# Mutating a minibinder against a phosphoesterase

A glutamate near the C terminus of the target, a phosphoesterase, stood out at this site, flanked by arginines from the helix of an 88-residue minibinder. Every effect described here came from a computed assessment of a predicted interface, and neither structures nor outcomes were checked by experiment.

Target sequence: MKKILLLSDTHSHIDDVILKYVNLADQVWHAGDIGNLLVTDTLQKHKPLRAVFGNIDDAKARLEFPLHNRFMCEGVSVWITHIGGYPGKYSPNIIEELQQNTPQLFISGHSHILKVQFDKKLNLLHMNPGACGKSGFHNVRTMLRFVIDGDKIKDLEIIELGSK

Starting binder: MSLLIAVDLVNDDGKELSIEVYENGNGKFSVYFRYDGVSETANDMSEEEFEKFFRKIKEILEKNGEKWFLKFIESVYRLIKRLYRRRR

A model of the two together, with the target as the first chain:
């Protein structure tokens, strides 16, 4: 089984509280809007990292990280992309690929609002961890952690971080 | 009224849990909870009402033998509890 820490929208912010949760996880997934690459450099020093770039990320970040990151974690197919939408309102340029090559777990960021929704029509789970950084209009700073065990996703928790 | 989190989960038995949390402009919160067809709603809760509400929904999950749904709801409880403390 694998312990996953999922975070997004750091906007150049990384701190010891985030790193505490990183050190408890097996892998870290970043859903985009990294900001300064010190964020991902720091995360990578501690744990294996999967990341995508987001809309605020510059040319250096876009060279290092992809727009879409699709991979297997144990028996779970995963697709991370920053501006993907959510069940009922997927991005127009995403919906066709989602229907044709449906992942079990589809992850987005961008909205800074934590959402986890099961899409019964596509039979996929969608996650947005909210924003963990200190920049933006979000009212809370959050991350998600969960366990992947074979083809099962379980033990989901919301991690609330301090104020902005 | 601002949406803070919205979560829908399905466990291995096919039972569904959903919870939505809203922050009101007065530092209070509204929560919409549903588990296996049973709904619980609380609007504009005081901290005392929040404690009562979460004891009720934790008890529902405990009595039904839910383990990781309970762990998840405990994480929502901690999130809202910390927000009450900050807004005092």
């Amino acid at each position: 089984m694998k312990k996953i820490l999922l975070l997004s929208d750091t906007h150049s912010h990384i701190d010891d509280v985030i790193l505490k949760y990183v050190n408890l996880a097996d892998q870290v997934w970043h859903a985009g809007d990294i900001g300064n690459l010190l964020v991902t450099d720091t995360l990578q020093k501690h744990k294996p990292l999967r990341a995508v770039f987001g809309n605020i990320d510059d040319a250096k970040a876009r060279l290092e990280f992809p727009l879409h990151n699709r991979f297997m974690c144990e028996g779970v197919s995963v697709w991370i992309t920053h501006i993907g939408g959510y069940p009922g309102k997927y991005s127009p340029n995403i919906i066709e690929e989602l229907q044709q090559n449906t992942p079990q777990l589809f992850i987005s960021g961008h909205s800074h609002i934590l959402k986890v929704q099961f899409d019964k029509k596509l039979n996929l789970l969608h996650m947005n961890p909210g924003a963990c950084g200190k920049s933006g209009f979000h009212n809370v700073r959050t991350m998600l952690r969960f366990v992947i065990d074979g083809d099962k996703i379980k033990d989901l928790e919301i991690i609330e971080l301090g104020s902005k | 009224m601002s949406l803070l989190i919205a979560v829908d989960l399905v466990n291995d038995d096919g039972k569904e849990l959903s919870i939505e949390v809203y922050e009101n402009g007065n530092g209070k919160f509204s929560v919409y909870f549903r588990y296996d067809g049973v709904s619980e709603t609380a609007n504009d809760m005081s901290e005392e009402e929040f404690e009562k509400f979460f004891r009720k929904i934790k008890e529902i999950l405990e009595k039904n033998g839910e383990k990781w749904f309970l762990k998840f709801i405990e994480s929502v409880y901690r999130l809202i509890k910390r927000l009450y403390r900050r807004r005092r």

That glutamate was E160, on a target strand that ran along the binder's second helix. The binder's first strand paired with another target strand through backbone hydrogen bonds to L114 and V116. Each candidate was built on and compared with the template, the best design up to that point. All residues numbered above 100 belong to the target, and the rest to the binder.

## L3E

L3E gave a poorer predicted binder. L3, early in the first strand, had rested against target I113, whereas the glutamate formed a salt bridge with K115. Packing of L4 on V140 and of R86 on G162 also disappeared. An exposed ion pair was apparently inadequate payment for the lost hydrophobic contact.

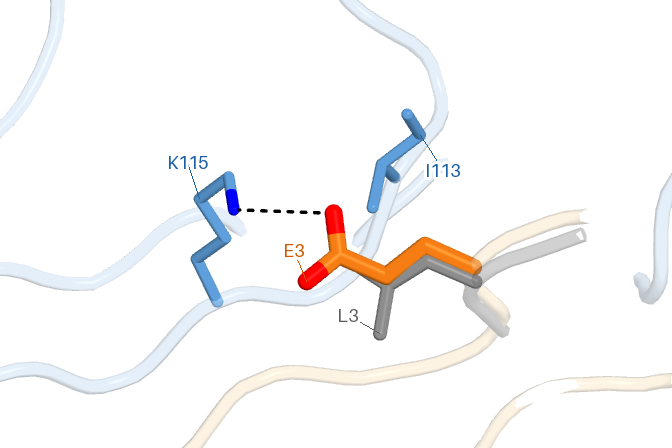
L3E beside target I113 and K115, with the old side chain gray, the new one orange and target residues blue. In every panel, a dashed line is a polar contact in that particular model; the text follows the consensus of the predictions, so the two can differ.

## S75D

With S75D, the modelled interaction got much weaker. This second-helix serine had fitted against target E157 and I158 and hydrogen-bonded to the I158 backbone. Aspartate kept that bond but placed a negative charge next to E157, and the R78–E157 and D12–K152 salt bridges were lost. Repulsion in a tight space was a likely cause.

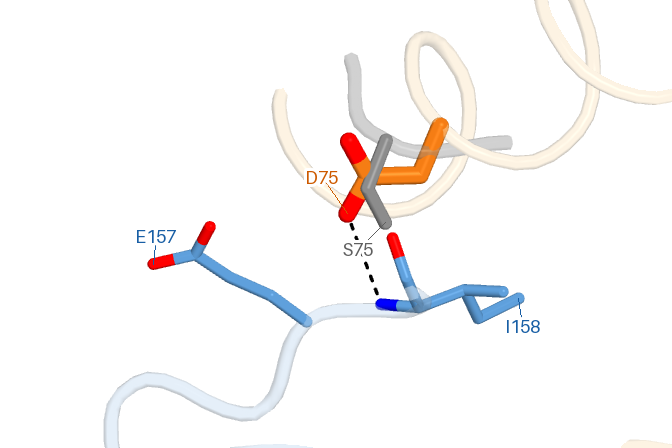
S75D with target E157 and I158.

## S2V+V7W

S2V+V7W was predicted to be severely damaging. In the first strand, S2 had only grazed target N139, while V7 lay against V116. The candidate could not be placed on the target with confidence, so there were no new contacts to interpret. Tryptophan may have been too large for the strand junction, but the two mutations were never separated.

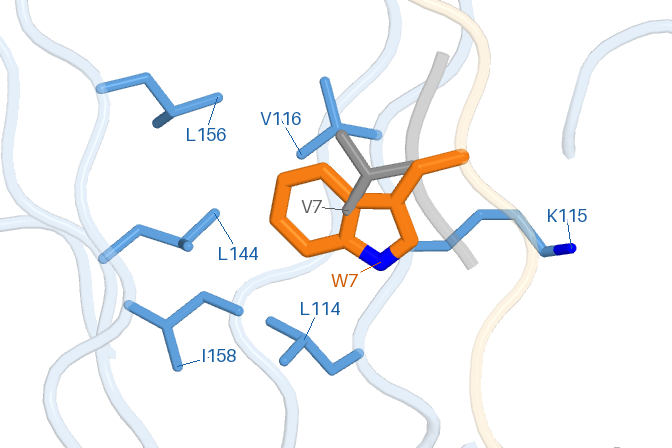
V7W among target L114, K115, V116, L144, L156 and I158.

## E23S+L83F

E23S+L83F made a far poorer predicted binder. E23, in the second strand, had been at the fringe of target N139, and serine found no lasting partner. On the helix, F83 met V140 as leucine had. Nearby, R86 traded its contacts with E160 and G162 for a hydrogen bond to S163, and I5 left L114. The ring may have displaced the helix end, although E23S could have contributed.

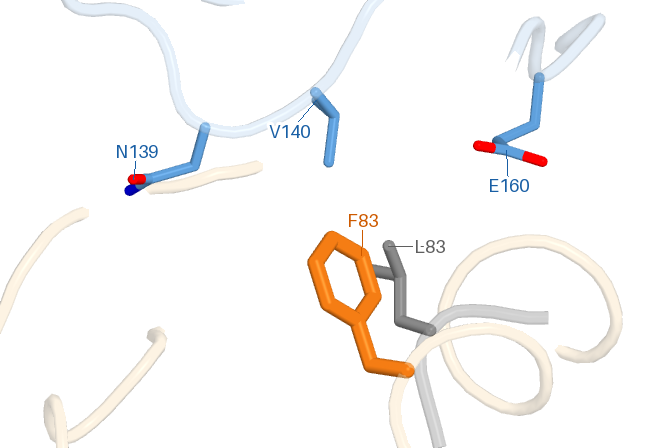
L83F near target N139, V140 and E160.

## R82Y

The modelled interaction weakened sharply with R82Y. This helix arginine had held target E160 by a salt bridge and a hydrogen bond to its backbone. Tyrosine instead lay against E160 and G162 and bonded to the S163 backbone, while R86 lost both E160 and G162. Small gains elsewhere did not compensate. A rigid, neutral ring seemed ill suited to this acidic spot and may have crowded out the neighbouring arginine.

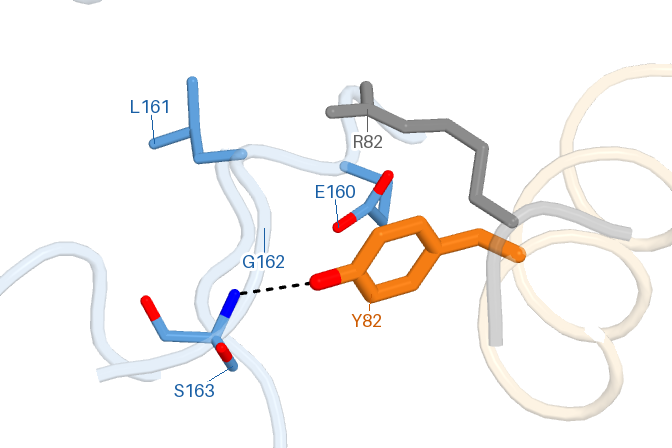
R82Y with target E160, L161, G162 and S163.

## L3H

L3H was predicted to be damaging. In place of leucine's contact with target I113, histidine made a backbone hydrogen bond with K115 and touched Q117. The A6–L114 backbone bond went, along with packing of L4 on V140 and V10 on F118, suggesting that the strand had shifted. As with glutamate, a polar residue here seemed unable to anchor the strand as leucine did.

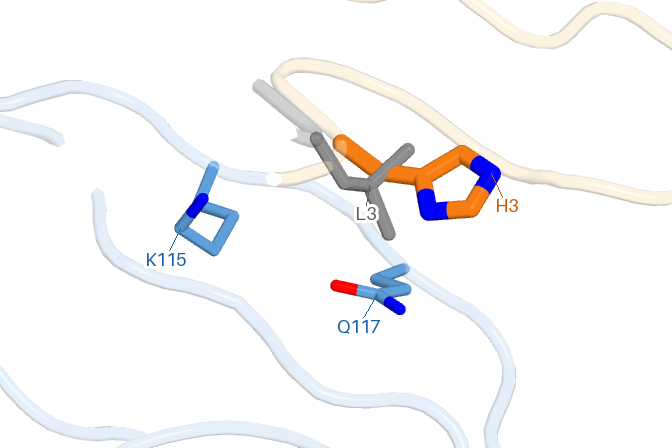
L3H with target K115 and Q117, the old binder overlaid on the new pose.

## D8N+L83F

For D8N+L83F, the modelled interaction was weaker. N8 kept the first strand's backbone pairing with target V116 and extended it to F118. F83 touched N139 as well as V140, and L79 also reached V140. These added contacts did not explain the decline. Both candidates carrying L83F had now lost ground, which cast suspicion on the phenylalanine without isolating it.

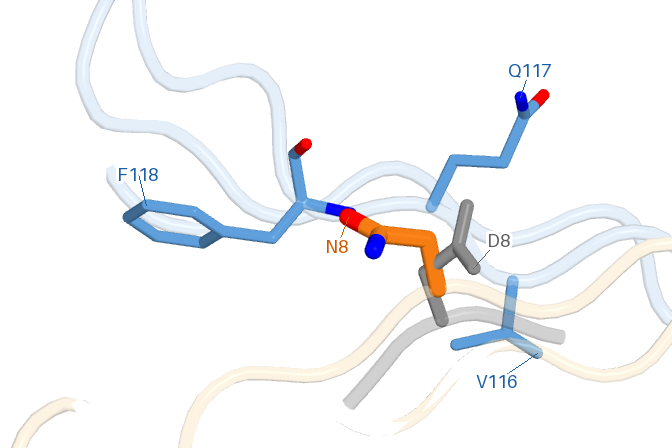
D8N alongside target V116, Q117 and F118.

## W68E

W68E produced a better predicted binder. The tryptophan, early in the second helix, had leaned on target K154 and L156. Glutamate stayed against K154 and hydrogen-bonded to the D155 backbone, while binder K71 gained a salt bridge with D155. This polar edge plausibly preferred a flexible hydrogen-bonding side chain to an indole, even though E68 sat near the like charge of D155 and L83 slipped off V140. The candidate became the template.

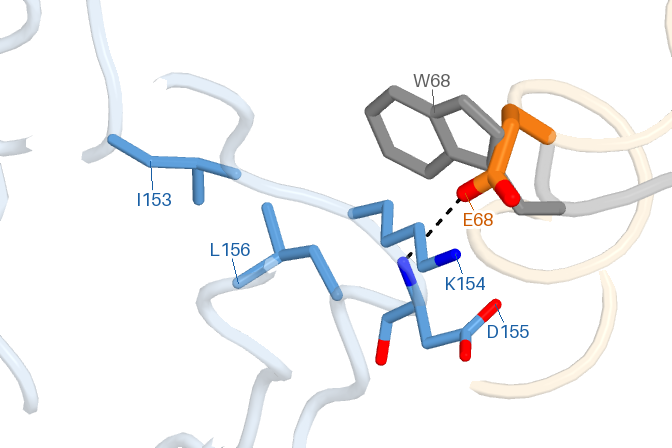
W68E with target I153, K154, D155 and L156.

## R78Y+R82F

R78Y+R82F left the modelled interaction far weaker. These helix arginines had formed salt bridges with target E157 and E160, respectively. Y78 had no consistent contact, F82 lay on E160 and G162 without offering a charge, and R86 again lost E160. Removing so much positive charge opposite an acidic strand was a plausible cause, though each mutation's share was unknown.

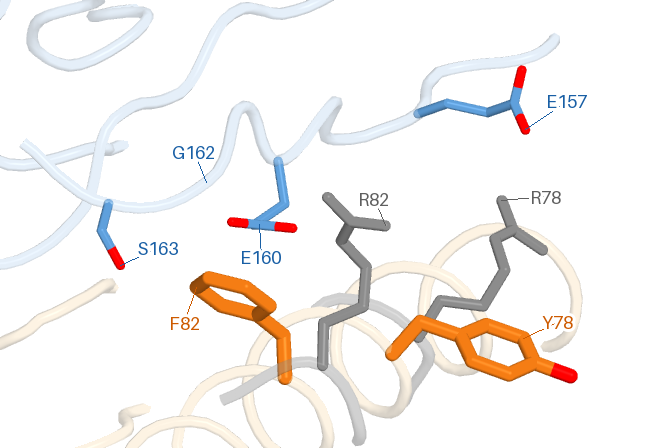
R78Y+R82F facing target E157, E160, G162 and S163.

## L4Y+S75L

A much poorer predicted binder came from L4Y+S75L. In the first strand, Y4 met target V140 as leucine had. L75 lost the serine's hydrogen bond to the I158 backbone and only brushed L156, E157 and I158. I5 came off I158, L9 off L156 and D12 off K152. A larger residue at 75 may have propped the surfaces apart, but the tyrosine could also have been responsible.

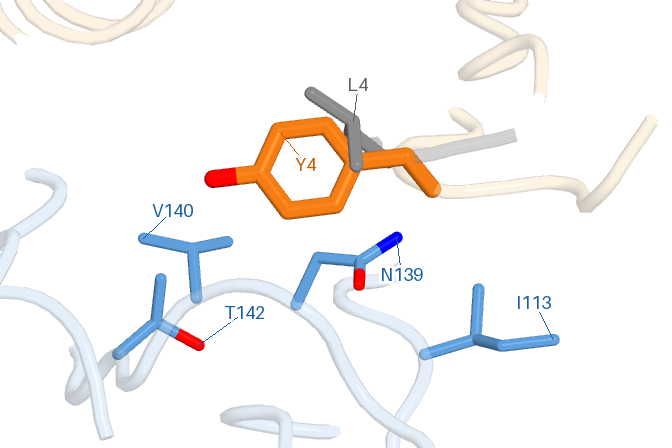
L4Y near target I113, N139, V140 and T142.

## F72I+R82K

F72I+R82K was predicted to be tolerated, with essentially no change, and the template stayed. On the helix, isoleucine covered target L156 and I158 as phenylalanine had. K82 lay against E160 without the arginine's salt bridge. D8 and E23 gained hydrogen bonds to Q117 and N139, while L9 left L156. Position 72 evidently needed no ring, and a flexible cation seemed acceptable at 82 even without close ion pairing.

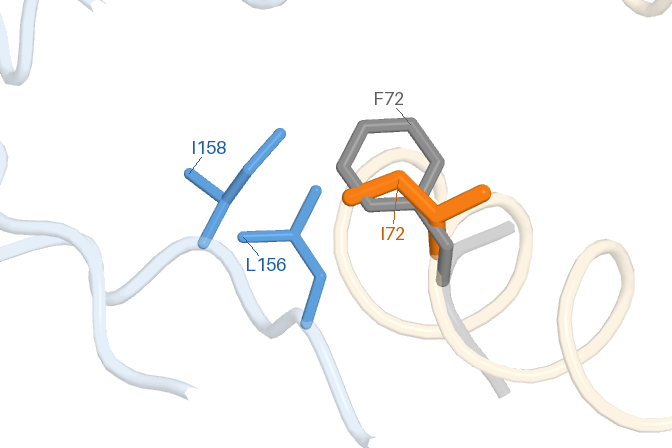
F72I against target L156 and I158.

## E23H+K71R

The modelled interaction was about the same with E23H+K71R, so neither mutation was kept. H23 made no persistent contact where glutamate had skimmed target N139. On the helix, R71 retained lysine's salt bridge with D155 and added one with E157. The extra pairing brought no net benefit, perhaps because lysine already met this acidic patch's need for positive charge.

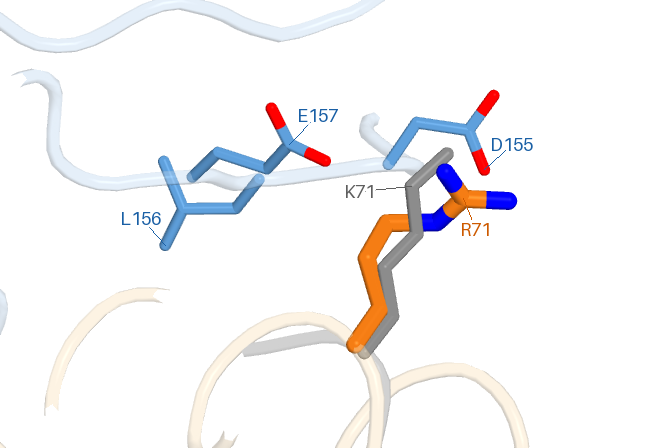
K71R with target D155, L156 and E157.

## L9Y

L9Y was predicted to be highly damaging. In the template, this first-strand leucine reached both target V116 and L156, but tyrosine touched only L156. K71 also lost its hold on D155, and L4 left V140. The hydrophobic space between the target strands probably could not take a long ring with a polar tip without disturbing the binder's seating.

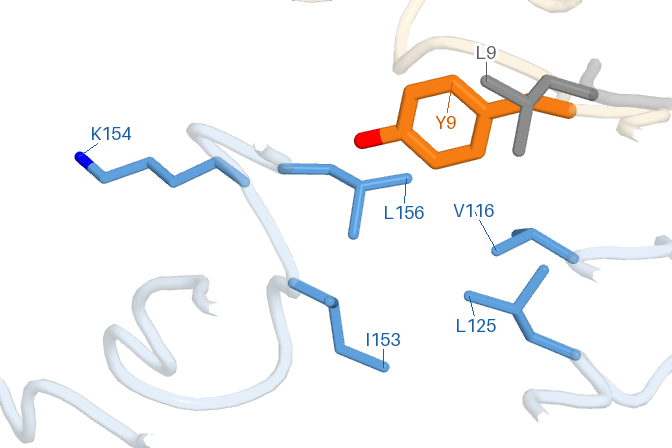
L9Y among target V116, L125, I153, K154 and L156.

## R86A

Under R86A, the modelled interaction got weaker. Near the helix end, arginine had paired with target E160 and rested on G162, and alanine engaged neither. R82 packed against E160 in its absence, while L4 lost V140. The reach and charge of R86 therefore appeared useful despite its peripheral location.

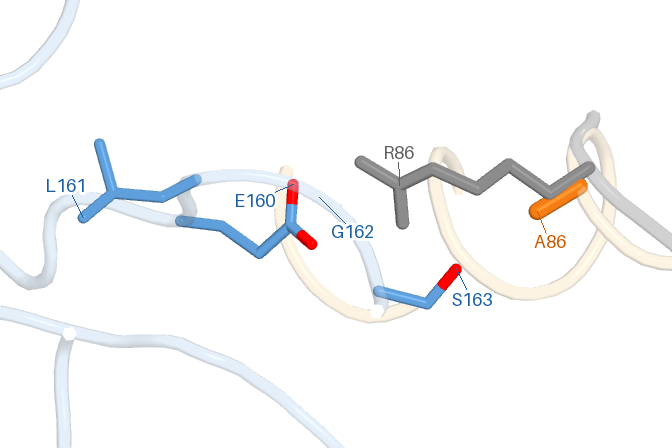
R86A with target E160, L161, G162 and S163.

## L4W

L4W was a far poorer predicted binder. Tryptophan met target V140 just as the first-strand leucine had, and no other contact changed, so the contacts offered no explanation. Together with the earlier candidate carrying L4Y, the result suggested that large aromatics fitted poorly beside this target loop.

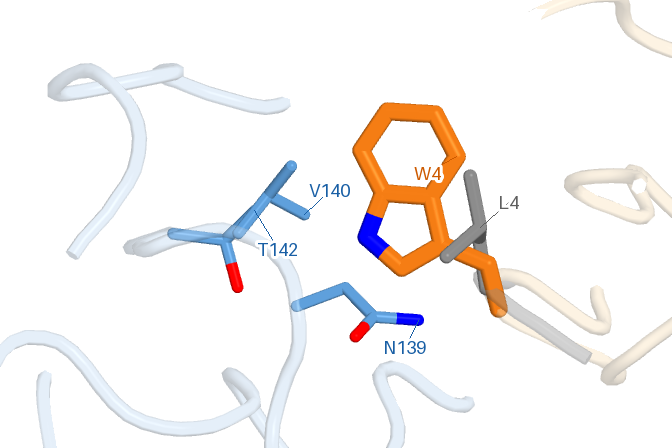
L4W near target N139, V140 and T142.

## A6E+F72L

With A6E+F72L, the modelled interaction got stronger. A6 had paired with the backbone of target L114 and V116 and touched K115. Glutamate preserved the pairing while adding a salt bridge with K115 and a hydrogen bond to Q117. On the helix, L72 covered L156 and I158 as phenylalanine had. D8 also bonded to Q117, and L9 left L156.

The new polar contacts offered the likeliest explanation, although neither mutation was tested alone. Unlike L3E, A6E reached K115 without giving up a large hydrophobic side chain. Both mutations entered the template.

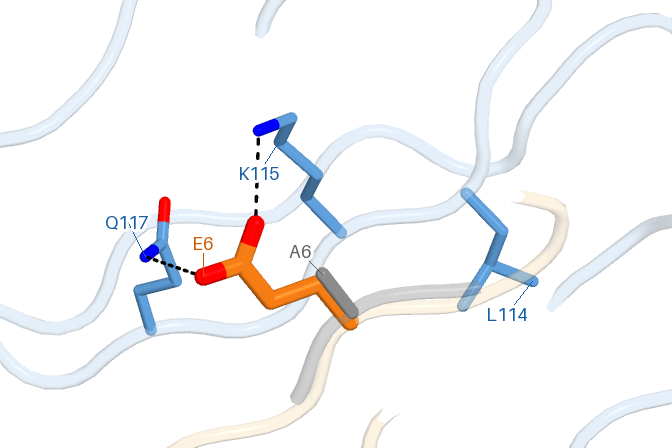
A6E with target L114, K115 and Q117.

## L79Y+R82A

L79Y+R82A was predicted to be damaging. On the helix, L79 had lain against target E160, and tyrosine extended that contact to V140 and T142. A82 gave up the salt bridge and scarcely reached E160, while L4 lost V140. The broader packing apparently failed to replace a long cation at 82, though the tyrosine may have carried its own cost.

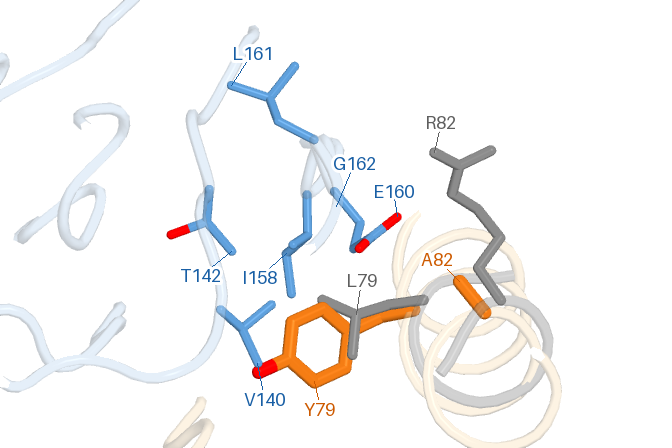
L79Y+R82A with target V140, T142, I158, E160, L161 and G162.

## The resulting design

The best design carried A6E+W68E+F72L. It was a far better predicted binder than the start, and its interface was modelled with confidence.

Final binder: MSLLIEVDLVNDDGKELSIEVYENGNGKFSVYFRYDGVSETANDMSEEEFEKFFRKIKEILEKNGEKEFLKLIESVYRLIKRLYRRRR

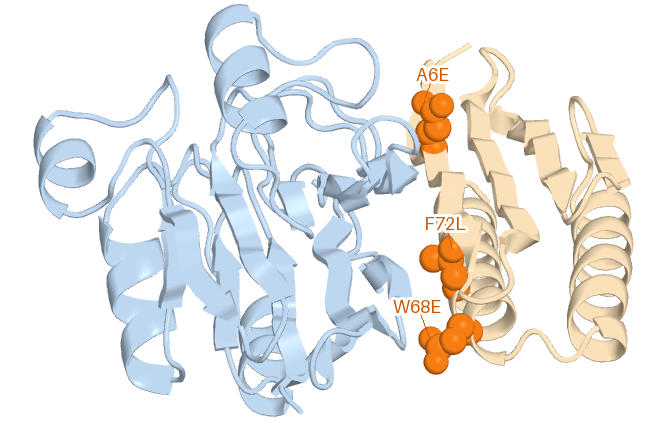
The whole final complex, with the target pale blue, the binder pale orange and side chains that differ from the start as orange spheres.

## What the predictions favored at this site

The predictions favored a binder strand paired with the target backbone at L114, V116 and F118, supported by aliphatic side chains: L3 on I113, L4 on V140, I5 on I158 and V7 on V116. Glutamate at 6 suited target K115 and Q117, while D12 and E16 complemented K152 and K120. Polar replacements at 3 and aromatics at 4 or 9 were disfavored, as was the candidate with tryptophan at 7.

Along the helix, the models preferred glutamate to tryptophan at 68 and accepted leucine, isoleucine or phenylalanine at 72, over target L156 and I158. Position 75 appeared to need a small, neutral residue able to bond to the I158 backbone. Long, positive side chains at 71, 78, 82 and 86 matched the acidic run of D155, E157 and E160. The main things to avoid were negative charge at 75, loss of those cations, and added aromatic bulk near the helix end, which accompanied weaker predicted binding even when it made new contacts.